A lone phenylalanine on the first helix of the target, an SseB family protein from Corallococcus, offered an aromatic surface at one end of the binding site. The site continued across arginine-bearing helices to a group of strands.

Target sequence: MEMAEMGKDEFVQKVAERLARMPKDTAPTGEPYHLLEAATADGELLGQFWMEGPEGGLPVFQSRADALMAVRCMPLPSELGGYAEAAERWHIRALSGDEFRYFFLNPHVTLYVVLTVLESGIETRPL

The starting design, a 67-residue minibinder: SEEASDRMLRAFAEMLREIIENLIADYKIELRVLPKQGVSEEIIKKYERYLKDAQEFLEDIEIYLAS

Two binder helices met the target, both touching that phenylalanine, Phe11. Each new design was made from the running best and compared with it. All structures and changes in binding described here were computed, and none was checked by measurement.

## Design 1: Met15Gln

In complex with the target, the Met15Gln variant was predicted to have reduced affinity. Met15, on binder helix 1, had rested against target Arg72, and the variant could not be placed reliably. A polar amide may have suited the arginine's hydrocarbon stem less well than a nonpolar side chain.

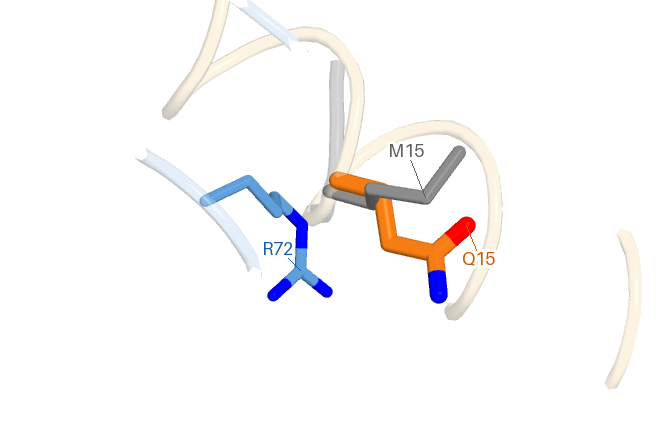
Met15Gln overlaid on the earlier pose near target Arg72, with the old side chain gray, the new one orange and target residues blue. These views use one predicted model apiece and draw its polar contacts as dashes; only those that persist from model to model count as bonds in the text.

## Design 2: Glu30Asp

What Glu30Asp produced was much tighter predicted binding, and it became the running best. On helix 1, Glu30 had formed a salt bridge with target Arg64 and leaned on target His91. Aspartate, one carbon shorter, kept the bridge and hydrogen-bonded to the histidine, suggesting a better-placed carboxylate. Binder Phe57 lost its contact with target Leu19.

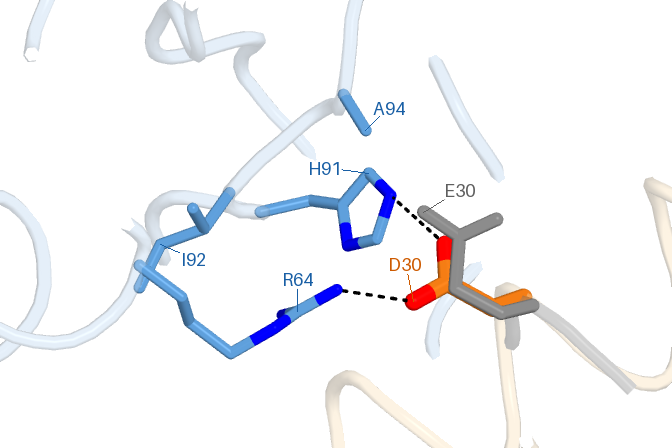
Glu30Asp with target Arg64, His91, Ile92 and Ala94.

## Design 3: Asp60Ala

For Asp60Ala, the computed call was far worse. Asp60, on helix 2, had touched target Lys14 and formed a salt bridge with target Arg18. No dependable complex emerged with alanine, perhaps because it removed those interactions and was too small to supply others.

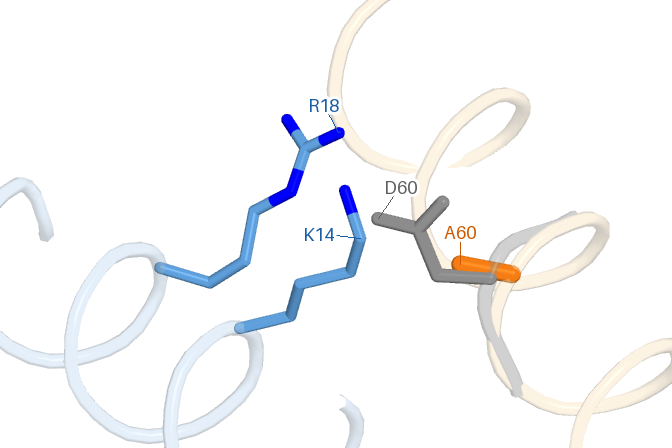
Asp60Ala overlaid on the earlier pose, with target Lys14 and Arg18.

## Design 4: Asp26Ala

Under Asp26Ala, predicted binding was far worse. Asp26 had tied helix 1 to a target strand, pairing with Arg89, hydrogen-bonding to His91 and touching Ile92. With alanine the binder shifted: position 26 met target Leu127, and nearby binder residues traded contacts with target Leu68 and Arg72 for Phe104 and Pro107. The aspartate's directional bonds probably helped fix the binder's position.

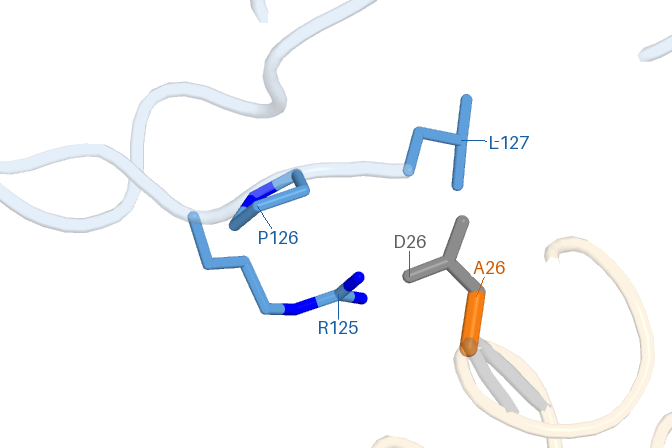
Asp26Ala with target Arg125, Pro126 and Leu127, the old binder overlaid on the new pose.

## Design 5: Phe57Leu

The outcome of Phe57Leu was a large loss in modelled engagement of the target. The ring, on helix 2, had lain against target Val15 and Arg18, whereas the variant's placement was uncertain. Leucine is also hydrophobic, so the ring's size or flat shape probably mattered.

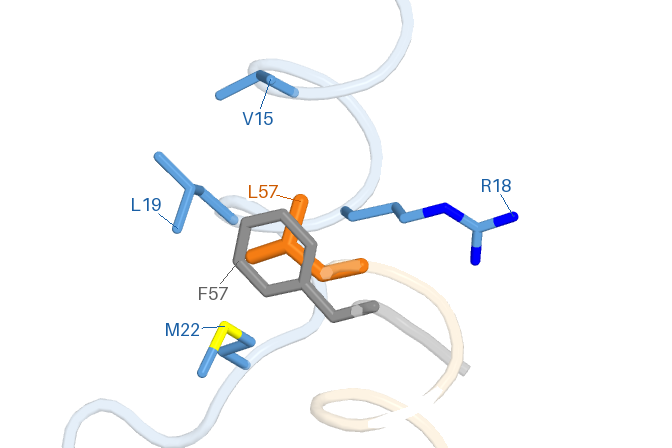
Phe57Leu with target Val15, Arg18, Leu19 and Met22.

## Design 6: Arg32Asn

The Arg32Asn variant was predicted to have sharply reduced affinity. Arg32 had reached from helix 1 to hydrogen-bond with the backbone of target Gly43. Asparagine gave no convincing arrangement, possibly because it lacked the length and positive charge suited to a spot flanked by target Asp42 and Glu44.

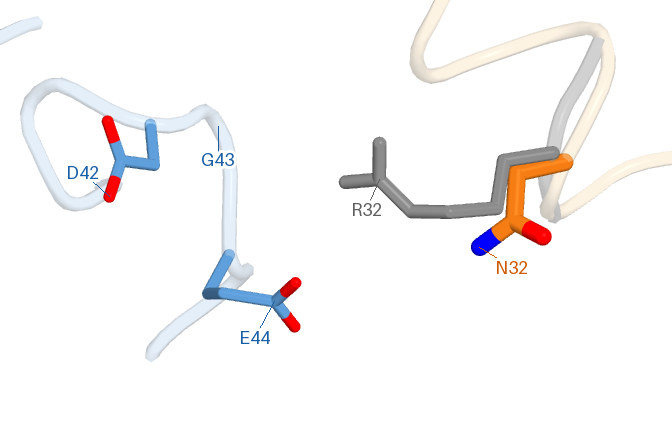
Arg32Asn overlaid on the earlier pose, with target Asp42, Gly43 and Glu44.

## Design 7: Asn22Tyr

Asn22Tyr produced tighter predicted binding and joined Glu30Asp in the running best. Asn22, on helix 1, had only grazed target Leu68 and Arg89. Tyrosine settled against both and against target Val71, and hydrogen-bonded to the backbone of target Trp90, apparently filling unused space. Elsewhere, binder Glu2 and Asp26 gained salt bridges with target Lys8 and Arg64, respectively.

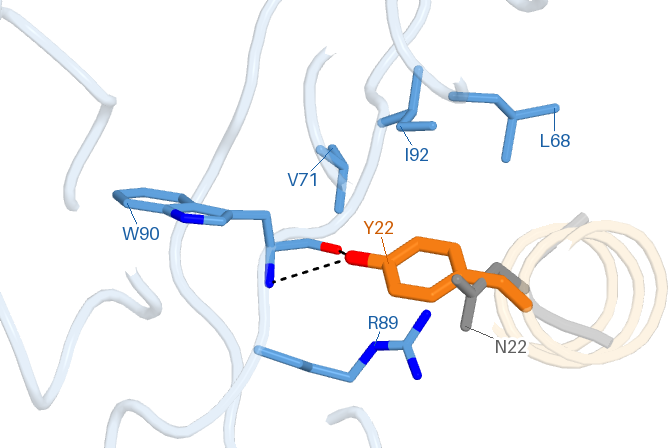
Asn22Tyr with target Leu68, Val71, Arg89, Trp90 and Ile92.

## Design 8: Phe12Met, Ile19Ser and Asp26Gln

For Phe12Met, Ile19Ser and Asp26Gln together, the computed call was far worse. On helix 1, Phe12 had made no lasting target contact, Ile19 had touched target Arg72, and Asp26 had bonded with target Arg64, Arg89, His91 and Ile92. The variant had no trustworthy placement. Losing the carboxylate was a plausible cause, given Asp26Ala, but the mutations' effects could not be separated.

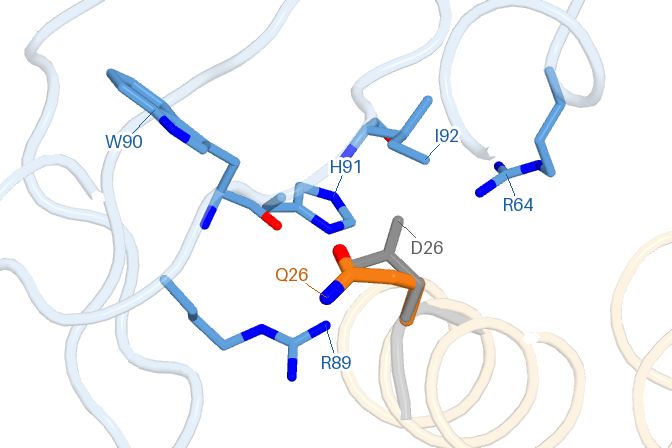
Asp26Gln overlaid on the earlier pose, with target Arg64 and Arg89 through Ile92.

## Design 9: Leu23Val, Ala25Asn and Tyr27Asp

Under Leu23Val, Ala25Asn and Tyr27Asp, predicted binding was far worse. Along helix 1, Leu23 had contacted target Arg64 and Leu68, Ala25 had brushed target Arg89, and Tyr27 had also rested on Arg64. The new complex was poorly defined. Less nonpolar bulk around Arg64 may have contributed, though no single mutation could be blamed.

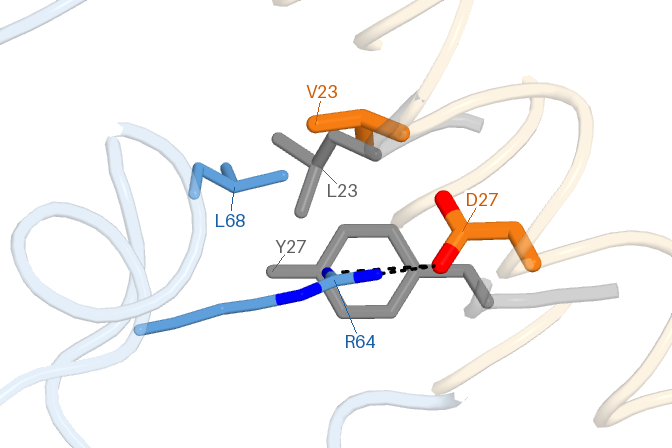
Leu23Val and Tyr27Asp with target Arg64 and Leu68.

## Design 10: Ile63Leu

The outcome of Ile63Leu was essentially no change in predicted binding, and it was not kept. Both isomers, on helix 2, lay against target Ala4, Glu5 and Met6, so this loop seemed indifferent to where the side chain branched.

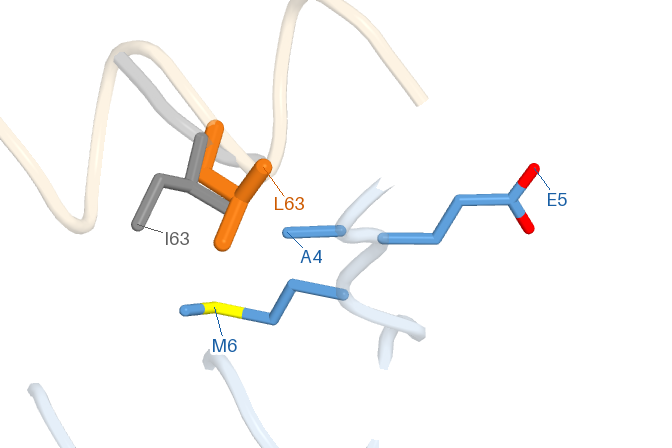
Ile63Leu with target Ala4, Glu5 and Met6.

## Design 11: Ile29Leu

The Ile29Leu variant had greatly reduced predicted affinity. Ile29, on helix 1, had nestled among target Gly43, Leu45 and His91, and with leucine no reliable fit was found. These strands may have demanded a more exact shape than the loop that accepted the same swap.

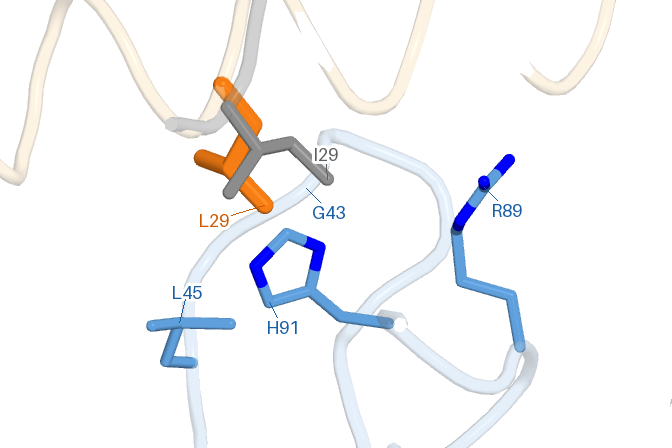
Ile29Leu overlaid on the earlier pose, with target Gly43, Leu45, Arg89 and His91.

## Design 12: Asp60Met

What Asp60Met produced was nearly unaltered predicted binding, so aspartate stayed. Methionine gave up the salt bridge with target Arg18 but retained contact with target Met6 and Lys14 and added Phe11 and Val15. Backbone hydrogen bonds also appeared between binder Arg32 and target Asp42, and between binder Asp53 and target Arg18. New contacts apparently compensated for the missing charge, as they had not with alanine.

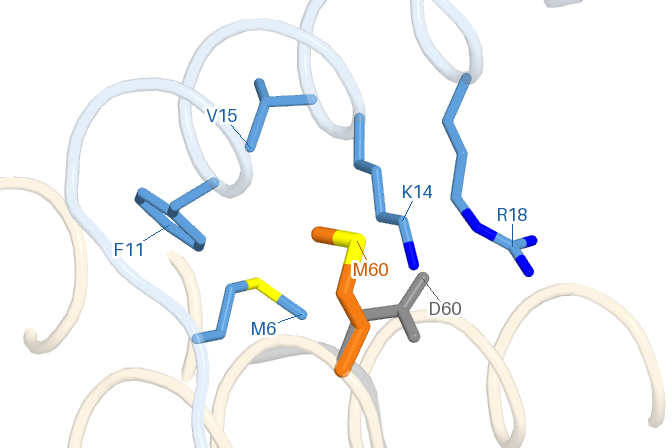
Asp60Met with target Met6, Phe11, Lys14, Val15 and Arg18.

## Design 13: Met15Leu

For Met15Leu, the computed call was no real difference, and the running best stood. Both side chains only skimmed target Arg72, while a backbone hydrogen bond appeared between binder Tyr22 and target Arg89. Taken with Met15Gln, this suggested that nonpolar character mattered more here than shape.

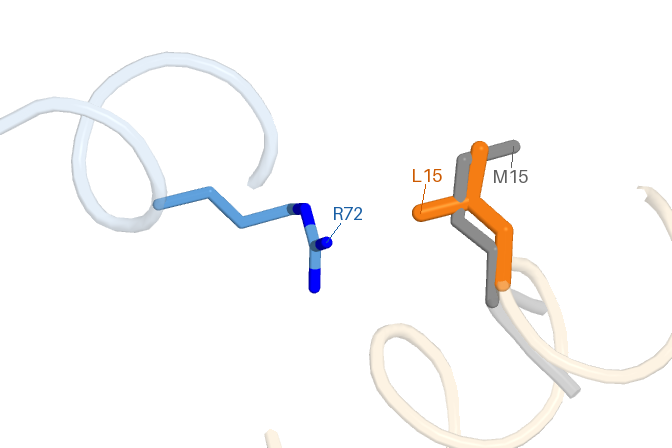
Met15Leu with target Arg72.

## Design 14: Ala25Trp, Arg32Lys and Tyr50His

Under Ala25Trp, Arg32Lys and Tyr50His, predicted binding was better, and all three entered the running best. Where Ala25 had scarcely reached target Arg89, tryptophan spread across target Ala39, Gly43, Arg89 and Trp90 and hydrogen-bonded to the Ala41 backbone. Binder Lys32 kept arginine's salt bridge with target Glu44 but lost the bond to Gly43. Position 50, on helix 2, had no persistent target contact before or after.

Elsewhere, binder Tyr22 exchanged target Arg89 for Ile92, and binder Asp53 gained a backbone hydrogen bond with target Arg18. Binder Leu23 left target Arg64, and binder Asp26 lost its bridge to Arg89. The broad tryptophan ring was a plausible source of the gain, but it was never tested alone.

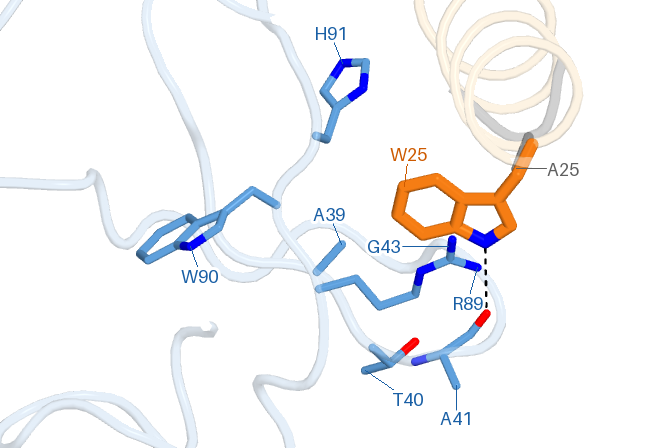
Ala25Trp with target Ala39 through Ala41, Gly43 and Arg89 through His91.

## Design 15: Glu18Arg, Phe57Tyr and Ile61Val

The outcome of Glu18Arg, Phe57Tyr and Ile61Val was a large loss in predicted binding. Glu18, on helix 1, had paired with target Arg72. On helix 2, Phe57 had covered target Val15 and Arg18, and Ile61 had touched target Phe11. The variant could not be positioned with confidence. Charge repulsion, an ill-fitting hydroxyl or looser packing could each have contributed.

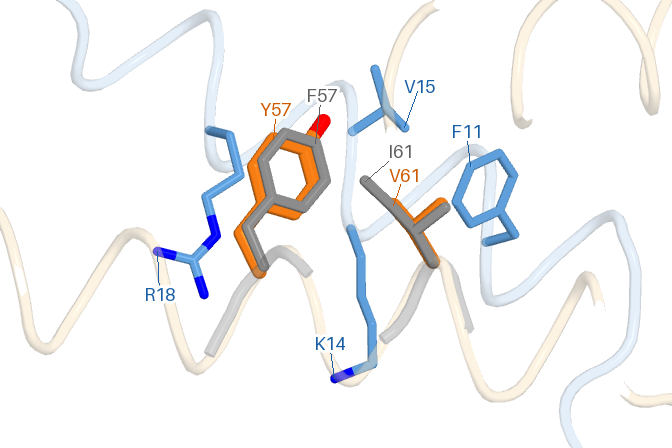
Phe57Tyr and Ile61Val overlaid on the earlier pose, with target Phe11, Lys14, Val15 and Arg18.

## Design 16: Leu16Lys

The Leu16Lys variant was predicted to have much lower affinity. Leu16, on helix 1, had made only glancing contact with target Val15, yet lysine left no credible complex. That slight contact did not explain the loss, though a charge may have been costly among nonpolar neighbours.

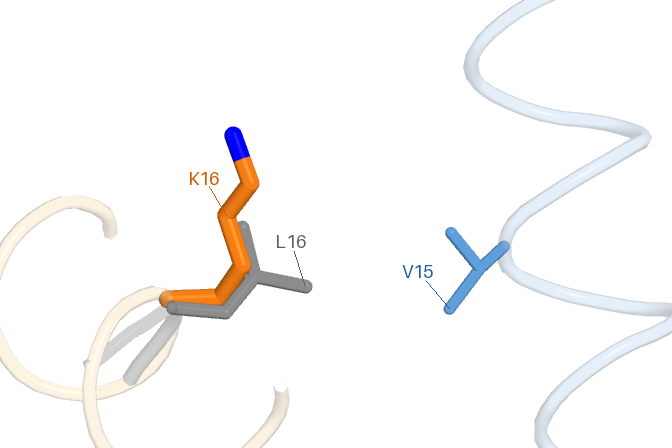
Leu16Lys overlaid on the earlier pose, with target Val15.

## Design 17: Ile19Leu

Ile19Leu produced weaker predicted binding. Both side chains, on helix 1, touched target Leu68 and Arg72, so the local contacts offered no explanation. Binder Val33 lost contact with target Leu45, and binder Asp53 its hydrogen bond with target Arg18, suggesting a subtle change in seating.

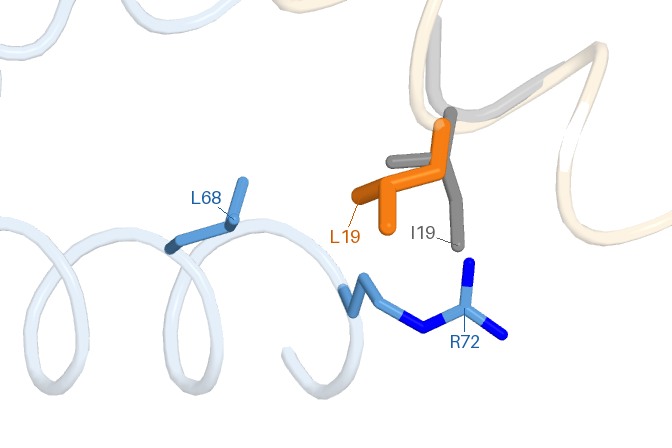
Ile19Leu with target Leu68 and Arg72.

## Design 18: Leu9Val

For Leu9Val, the computed call was about the same, and leucine stayed. The smaller valine, on helix 1, still reached target Lys8, Phe11 and Val12, which probably explained the tolerance. Binder Ser5 added a hydrogen bond to that lysine.

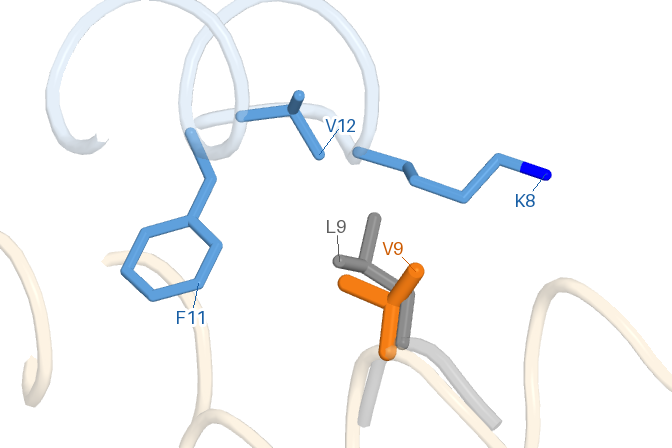
Leu9Val with target Lys8, Phe11 and Val12.

## The overall best design

Design 14 was the overall best, carrying Asn22Tyr, Ala25Trp, Glu30Asp, Arg32Lys and Tyr50His. Its interface was modelled with confidence, and its predicted binding was far better than that of the starting design.

Its sequence: SEEASDRMLRAFAEMLREIIEYLIWDYKIDLKVLPKQGVSEEIIKKYERHLKDAQEFLEDIEIYLAS

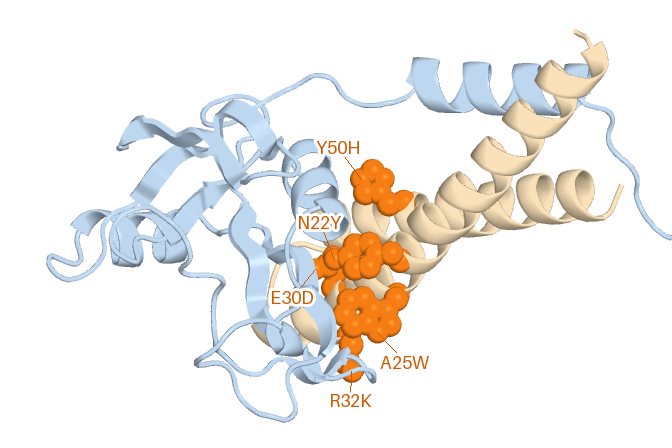
The whole final complex, with the target pale blue, the binder pale orange and side chains that differ from the start as orange spheres.

On binder helix 1, the predictions favored aspartates at 26 and 30 facing target Arg64 and His91, tyrosine at 22 between the target's helix and strand, and isoleucines at 19 and 29. They also favored a long, positive side chain at 32 near target Glu44 and, on evidence from a combined change only, tryptophan at 25. On helix 2, they favored phenylalanine at 57 against target Val15 and Arg18, and either a salt-bridging aspartate or a space-filling methionine at 60.

Binder positions 9, 15 and 63 tolerated conservative nonpolar swaps. The predictions argued against alanine at 26 or 60, an amide at 15 or 32, lysine at 16, and leucine at 19, 29 or 57, where shape appeared to matter as well as hydrophobicity.